Recognition of an HTH cro/C1-type domain protein by a nanobody

The target is a Bacillota protein containing a cro/C1-type helix-turn-helix (HTH) domain, and the sequence used here may represent only one domain of it. The site is a largely helical patch with adjoining loops, and the binder is a nanobody (VHH) of 123 residues.

Target sequence: MSTHPFRIIKPEAGGVGLKTRKLELGTKNLVGARVTQARLARGMKQIELLAQLQLSGVDLSVPALSLLEGQKRPVTDKELCALADALHVSVDWLLGR

Starting nanobody: QVQLQESGGGLVQPGGSLRLSCAASGDIPDNAILGWYRQAPGHQRELVAVKLKSGRTLYTESVKGRFTISRDNARKMVYLQMNSLKPEDTAVYYCNAQYRRGGSISGPKYDYWGQGTQVTVSS

Here is the predicted structure of the unmutated complex.
Amino acid sequence: MSTHPFRIIKPEAGGVGLKTRKLELGTKNLVGARVTQARLARGMKQIELLAQLQLSGVDLSVPALSLLEGQKRPVTDKELCALADALHVSVDWLLGR
Amino acid sequence: QVQLQESGGGLVQPGGSLRLSCAASGDIPDNAILGWYRQAPGHQRELVAVKLKSGRTLYTESVKGRFTISRDNARKMVYLQMNSLKPEDTAVYYCNAQYRRGGSISGPKYDYWGQGTQVTVSS
Repeated sequence: MSTHPFRIIKPEAGGVGLKTRKLELGTKNLVGARVTQARLARGMKQIELLAQLQLSGVDLSVPALSLLEGQKRPVTDKELCALADALHVSVDWLLGR
Repeated sequence: QVQLQESGGGLVQPGGSLRLSCAASGDIPDNAILGWYRQAPGHQRELVAVKLKSGRTLYTESVKGRFTISRDNARKMVYLQMNSLKPEDTAVYYCNAQYRRGGSISGPKYDYWGQGTQVTVSS
């Protein structure tokens, strides 16, 4: 019977198969992680959020929303307001205030 | 005021095709978001396809390459062409139009739904 004496256990097993997005957050906006949190809490796919943003005149591509959620692009004030409205949260909540 | 009426649902075998139609009474504005949603028993209604005001189309992953949303402004019709149908596509399909008036993101939102059409894919 063989055993593997050096098996490394990764305590972050709670992540889904998506590539450690939380650990790779950028610093280009303050809200992306909370946008993801609110969207997932509502059971929304990114395309559903994109459709709701269009109602407020905000037109993002799928890659642009992914960058926004990863905090790898800036967020404009119009985008921030549209996100809060689409996700039914306050702007203050998105900003962590 | 816009009213939406779906048609074209039915029973079809796996691998088959259907075209859903959505007739609008009244004009759907150019800035309207046009979408098809579906709801299977015991599940939440989910977005299937959306046509944005820019003309760009987005699809949920499970239907990409099989479904096509389109609009015929002359006939005031919205369509969903569904090819290579699978049992998992079985649901009531709803046509949706949403828009806001004015330039403010807090302006009145108008949201119109059809009554739905049943699509059943079974072997």

Numbering is sequential along each chain, with no antibody scheme applied. Target residues are always identified as such, and all others belong to the nanobody. The site offers nonpolar surface at target I47, L50, A51 and L55, interspersed with polar groups and flanked by the charges of target K45 and D59. The starting nanobody, which is the first running best, meets it with framework residues and all three CDR loops. All structures and binding effects described here are computed estimates, and none has been tested by experiment.

1. R56L is predicted to weaken binding. In CDR2, R56 forms a salt bridge with target D59 and a hydrogen bond to the backbone of target L60. A leucine side chain can supply neither, which probably accounts for the loss, although the mutant cannot be placed reliably enough to describe its contacts.

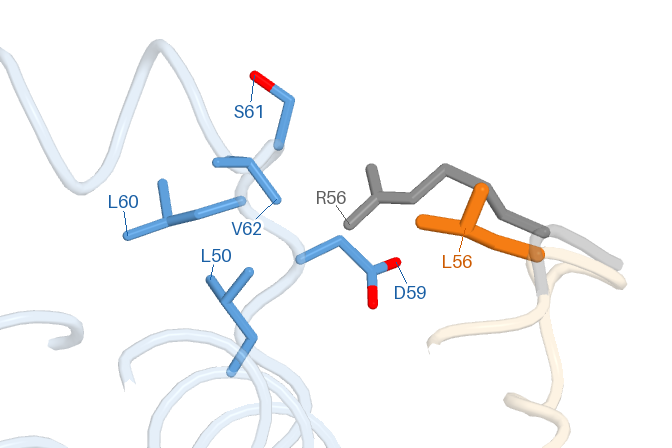
R56L beside target L50, D59, L60, S61 and V62, with the old side chain gray, the new one orange and target residues blue. Here and below, any dashes link polar atoms that lie close in one sampled model; the text follows the consensus of the predictions, so the two can differ.

2. R56F is strongly disfavored by the calculation. The modeled arrangement is again uncertain. Phenylalanine lacks the charge and hydrogen-bond donors that arginine presents to target D59 and L60, and its rigid ring may be harder to accommodate than leucine.

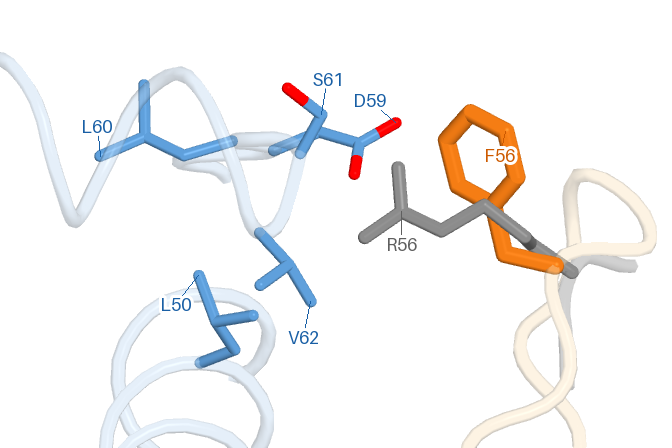
R56F laid onto the earlier design's pose, near target L50, D59, L60, S61 and V62.

3. S54T is predicted to strengthen binding and becomes the running best. Serine and threonine alike only graze target Q54 and D59 from this CDR2 position, while I33 in CDR1 gains contact with target A51. Threonine keeps the hydroxyl and adds a methyl branch that may steady the loop, but the local contacts do not explain the gain.

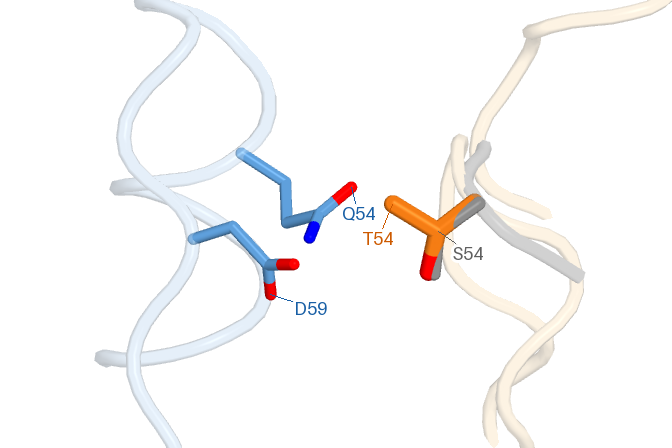
S54T near target Q54 and D59, with the old binder laid onto the new pose.

4. G103K is predicted to be neutral and is not kept. Neither glycine nor lysine makes a lasting contact with the target from this part of CDR3, so the added charge apparently finds no partner.

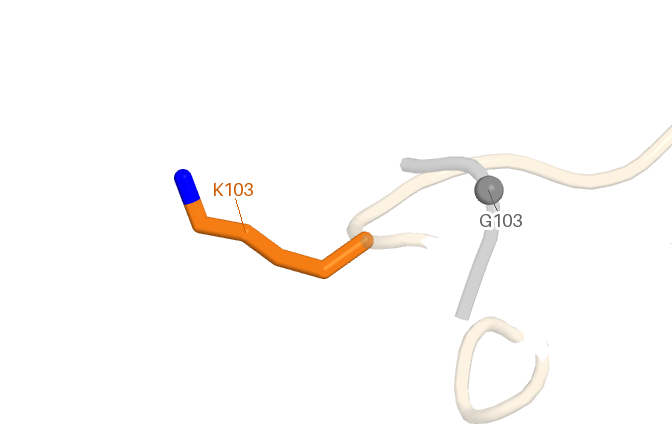
G103K, with no target residue close enough to be drawn.

5. D111G leaves predicted binding about the same, and the running best stands. This CDR3 position has no consistent target contact before or after. Elsewhere, V50 meets target A51, and R100 and K109 form salt bridges with target D85, a reminder that extra contacts in a model need not bring a net benefit.

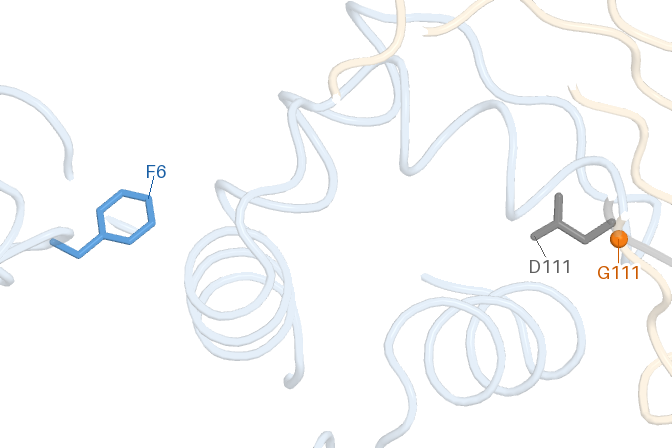
D111G, shown with target F6.

6. L52Y is predicted to be strongly deleterious. In CDR2, L52 rests against target A51 and Q54. Tyrosine preserves that contact and adds hydrogen bonds to the backbone of target L50 and A51. However, K53 loses its backbone hydrogen bond and packing with target Q54, and R56 loses its bond to target L60. The larger ring seems to make its own contacts at the expense of its neighbors.

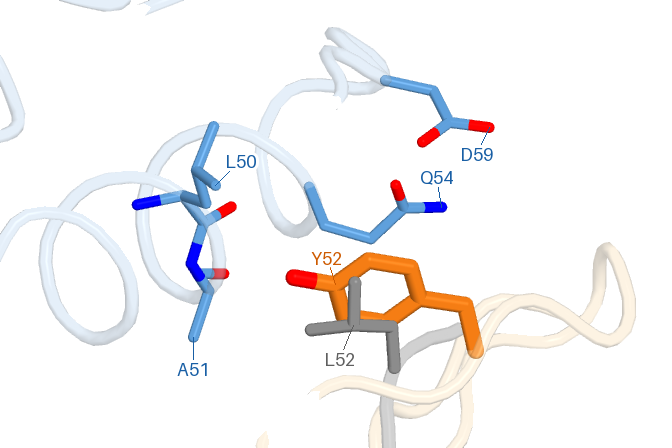
L52Y among target L50, A51, Q54 and D59.

7. K53R is favored by the calculation and joins S54T in the running best. Like lysine, arginine at this CDR2 position lies against target Q54 and bonds to it through the nanobody backbone. A bond from lysine to that target residue's backbone disappears, while T54 now settles against target D59. The charge is unchanged, so the benefit may come from the broader guanidinium group or a better seating of the loop.

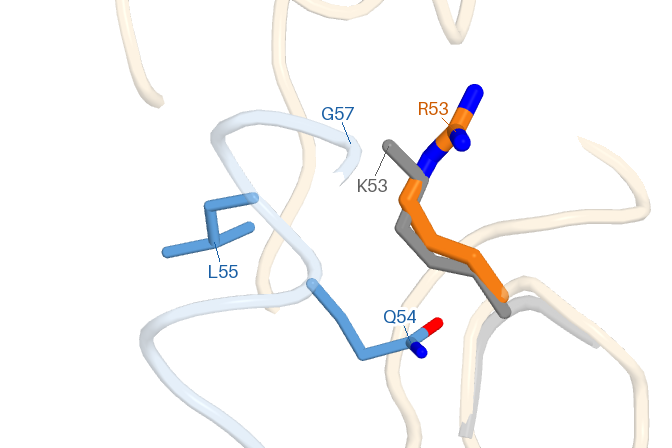
K53R beside target Q54, L55 and G57.

8. R53S is predicted to weaken binding. Serine still hydrogen-bonds to target Q54 but no longer packs against it. T54 loses its contact with target D59 and the backbone hydrogen bond it makes to target Q54 in the running best. A new bond from K109 to target Q52 does not compensate, suggesting that a long side chain at position 53 helps hold CDR2 in place.

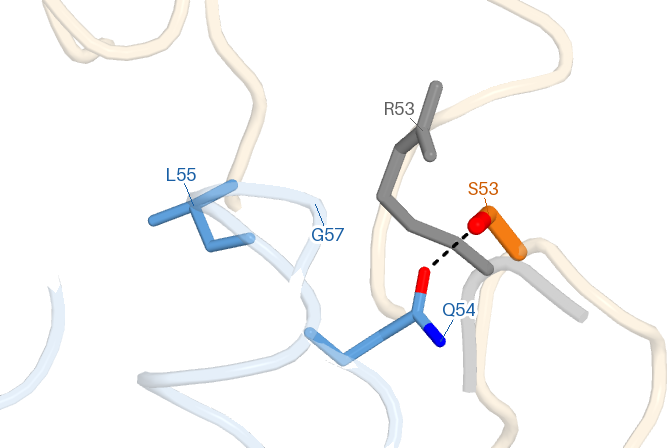
R53S beside target Q54, L55 and G57.

9. R100L is disfavored by the calculation. In the running best, R100 of CDR3 donates a hydrogen bond to the backbone of target L55, and leucine replaces this with nonpolar contact. R53 gains a bond to the backbone of target Q54, but T54 loses its hold on target Q54 and D59. A polar partner appears more useful here than further packing against target L55.

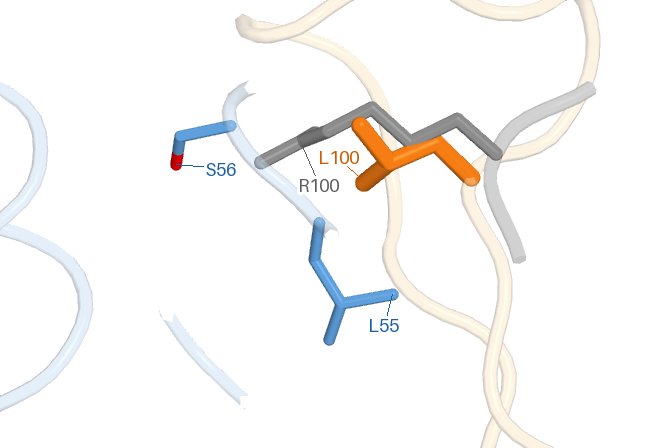
R100L near target L55 and S56.

10. T54H is predicted to be deleterious. Threonine provides a backbone hydrogen bond to target Q54 and sits against target D59, whereas histidine keeps no stable contact. K109 gains a bond to target Q52, but the imidazole ring is plausibly too bulky for the position that threonine occupies.

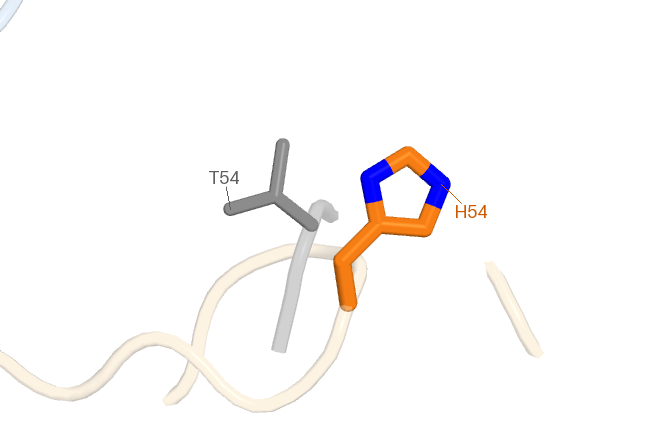
T54H, with the old binder laid onto the new pose and no target residue near enough to draw.

11. R56Y is predicted to weaken binding greatly. Tyrosine gives up arginine's links to target D59 and L60 without finding others, and the nanobody shifts on the target. R53 takes over the salt bridge to target D59, but T54 and framework T60 lose their hydrogen bonds to target Q54 and K45, respectively, and L58 leaves target L50. Together with the leucine and phenylalanine mutants, this points to a need for arginine's charge and reach.

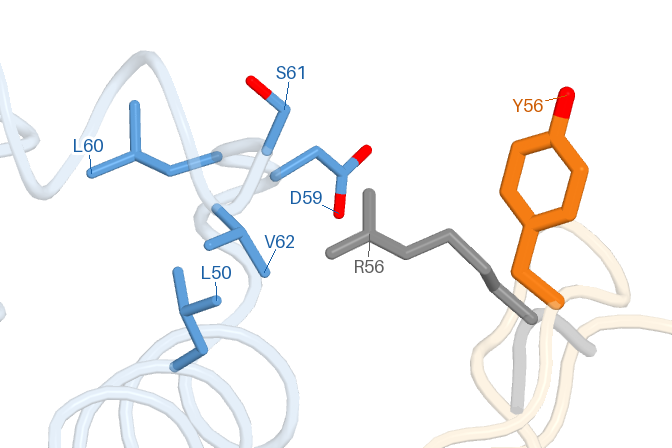
R56Y beside target L50, D59, L60, S61 and V62.

12. T54L is disfavored by the calculation. Leucine does not maintain threonine's contacts with target Q54 and D59, and the nanobody changes position. R100 trades its bond to the backbone of target L55 for a salt bridge with target D85, while V50 and I105 meet target A51 and C81, respectively. As with histidine, a larger side chain seems to suit position 54 poorly.

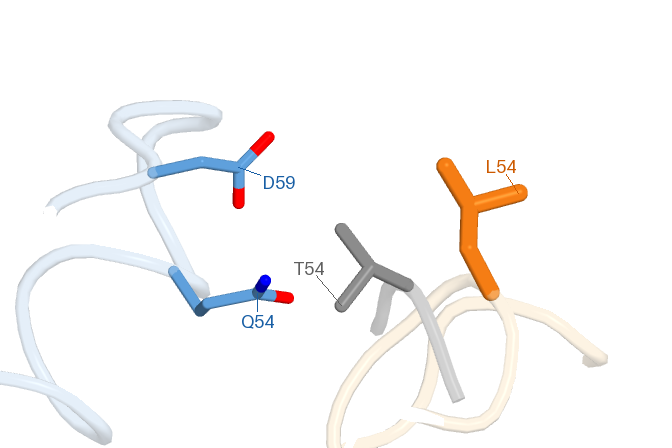
T54L near target Q54 and D59.

13. K109Y is predicted to be strongly deleterious. Either side chain at this CDR3 position leans on target L55, and the evident loss is the backbone hydrogen bond from T54 to target Q54. Lysine's flexibility or charge may matter, but the contacts do not account for so large an effect.

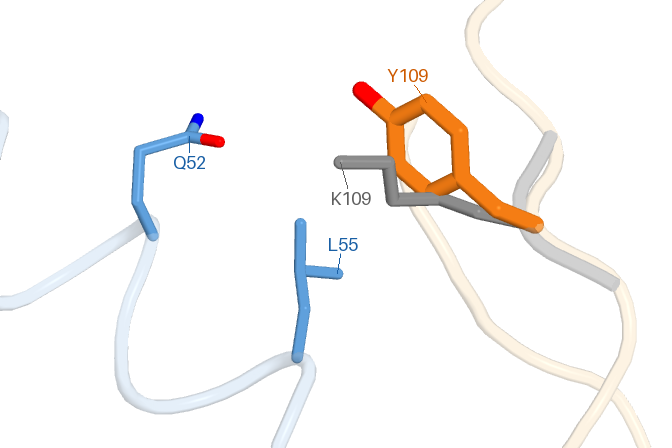
K109Y near target Q52 and L55, with the old binder laid onto the new pose.

14. Q98M is predicted to be beneficial and is carried forward with K53R+S54T. In CDR3, glutamine hydrogen-bonds to target Q52 and touches target L55. Methionine gives up the bond and lies across target A51, Q52 and L55, where its flexible, nonpolar chain probably matches the helix surface better than an amide does. I33 loses contact with target A51, while framework Q44 gains a hydrogen bond to the backbone of target R42 and contact with target G43.

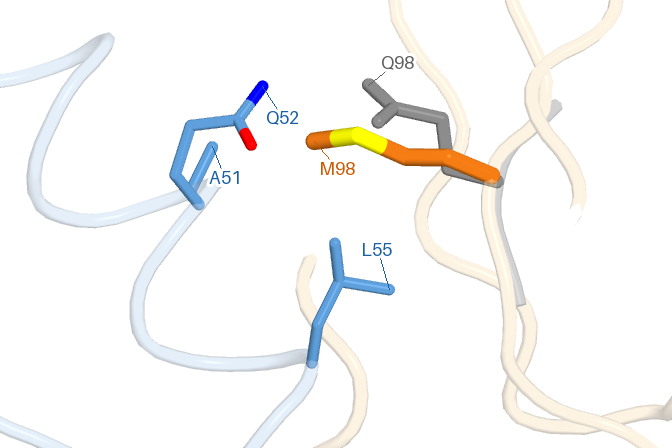
Q98M beside target A51, Q52 and L55.

15. Y59L is predicted to weaken binding. Tyrosine and leucine each only brush target I47 from CDR2, so the effect is probably indirect. R100 and K109 gain salt bridges with target D85, but Q44 loses its bond to target R42, and L52 and R53 lose their packing with target A51 and Q54, respectively. The tyrosine may support the shape of the binding surface.

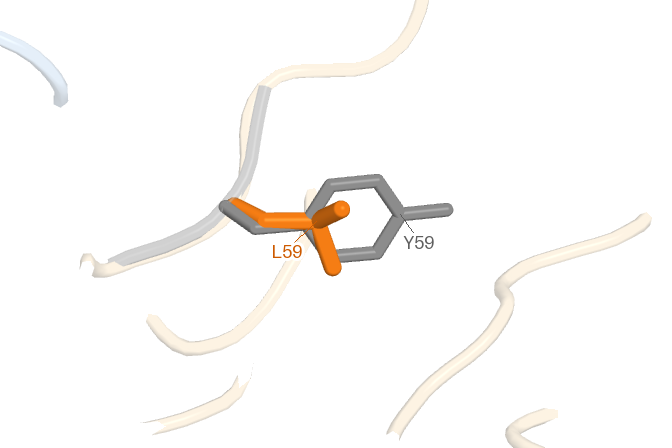
Y59L, with the old binder laid onto the new pose and no target residue near enough to draw.

16. R53K is disfavored by the calculation, so arginine stays. Lysine retains the backbone hydrogen bond and packing with target Q54, but T54 parts from target D59, and Q44 from target R42 and G43. This reversal agrees with mutant 7, now with M98 present, and suggests that arginine acts partly through the placement of other residues.

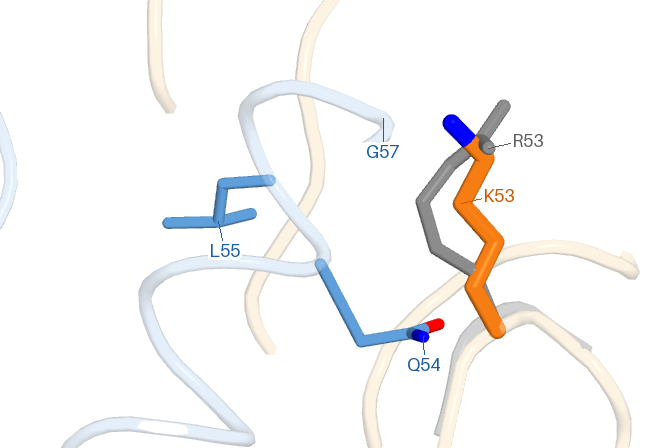
R53K beside target Q54, L55 and G57.

The best design in the series is K53R+S54T+Q98M. It is predicted to bind far better than the starting nanobody, and its interface is modeled with confidence.

Final sequence: QVQLQESGGGLVQPGGSLRLSCAASGDIPDNAILGWYRQAPGHQRELVAVKLRTGRTLYTESVKGRFTISRDNARKMVYLQMNSLKPEDTAVYYCNAMYRRGGSISGPKYDYWGQGTQVTVSS

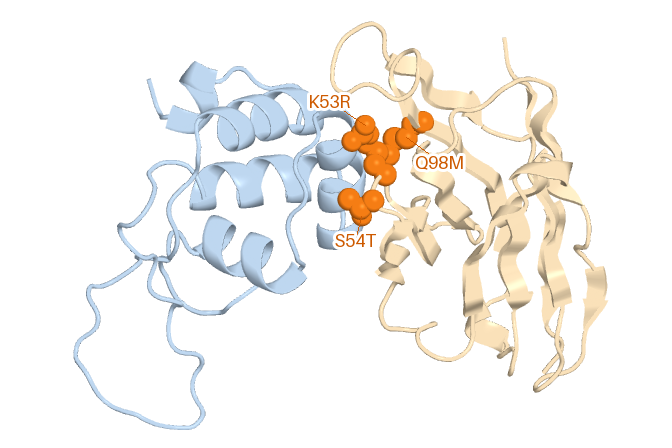
The whole final complex, with the target pale blue, the nanobody pale orange and the side chains that differ from the start as orange spheres.

Against this target, the predictions favor nonpolar coverage of the helix with polar anchors around it. I33, L52 and M98 together cover target A51, Q52, Q54 and L55, with leucine preferred to tyrosine at position 52 and methionine to glutamine at 98. L47 and L58 cover the region around target I47, and E46 and T60 engage target K45, although these positions, like I33, are not varied here.

At the edges, the calculation favors arginine at position 56 to pair with target D59, at 53 to lie against target Q54, and at 100 to bond to the backbone of target L55. It also prefers a compact threonine at 54, lysine at 109 and tyrosine at 59. The changes to avoid are uncharged replacements for these arginines, larger side chains at 54 and, above all, aromatic residues like those tried at 52, 56 and 109.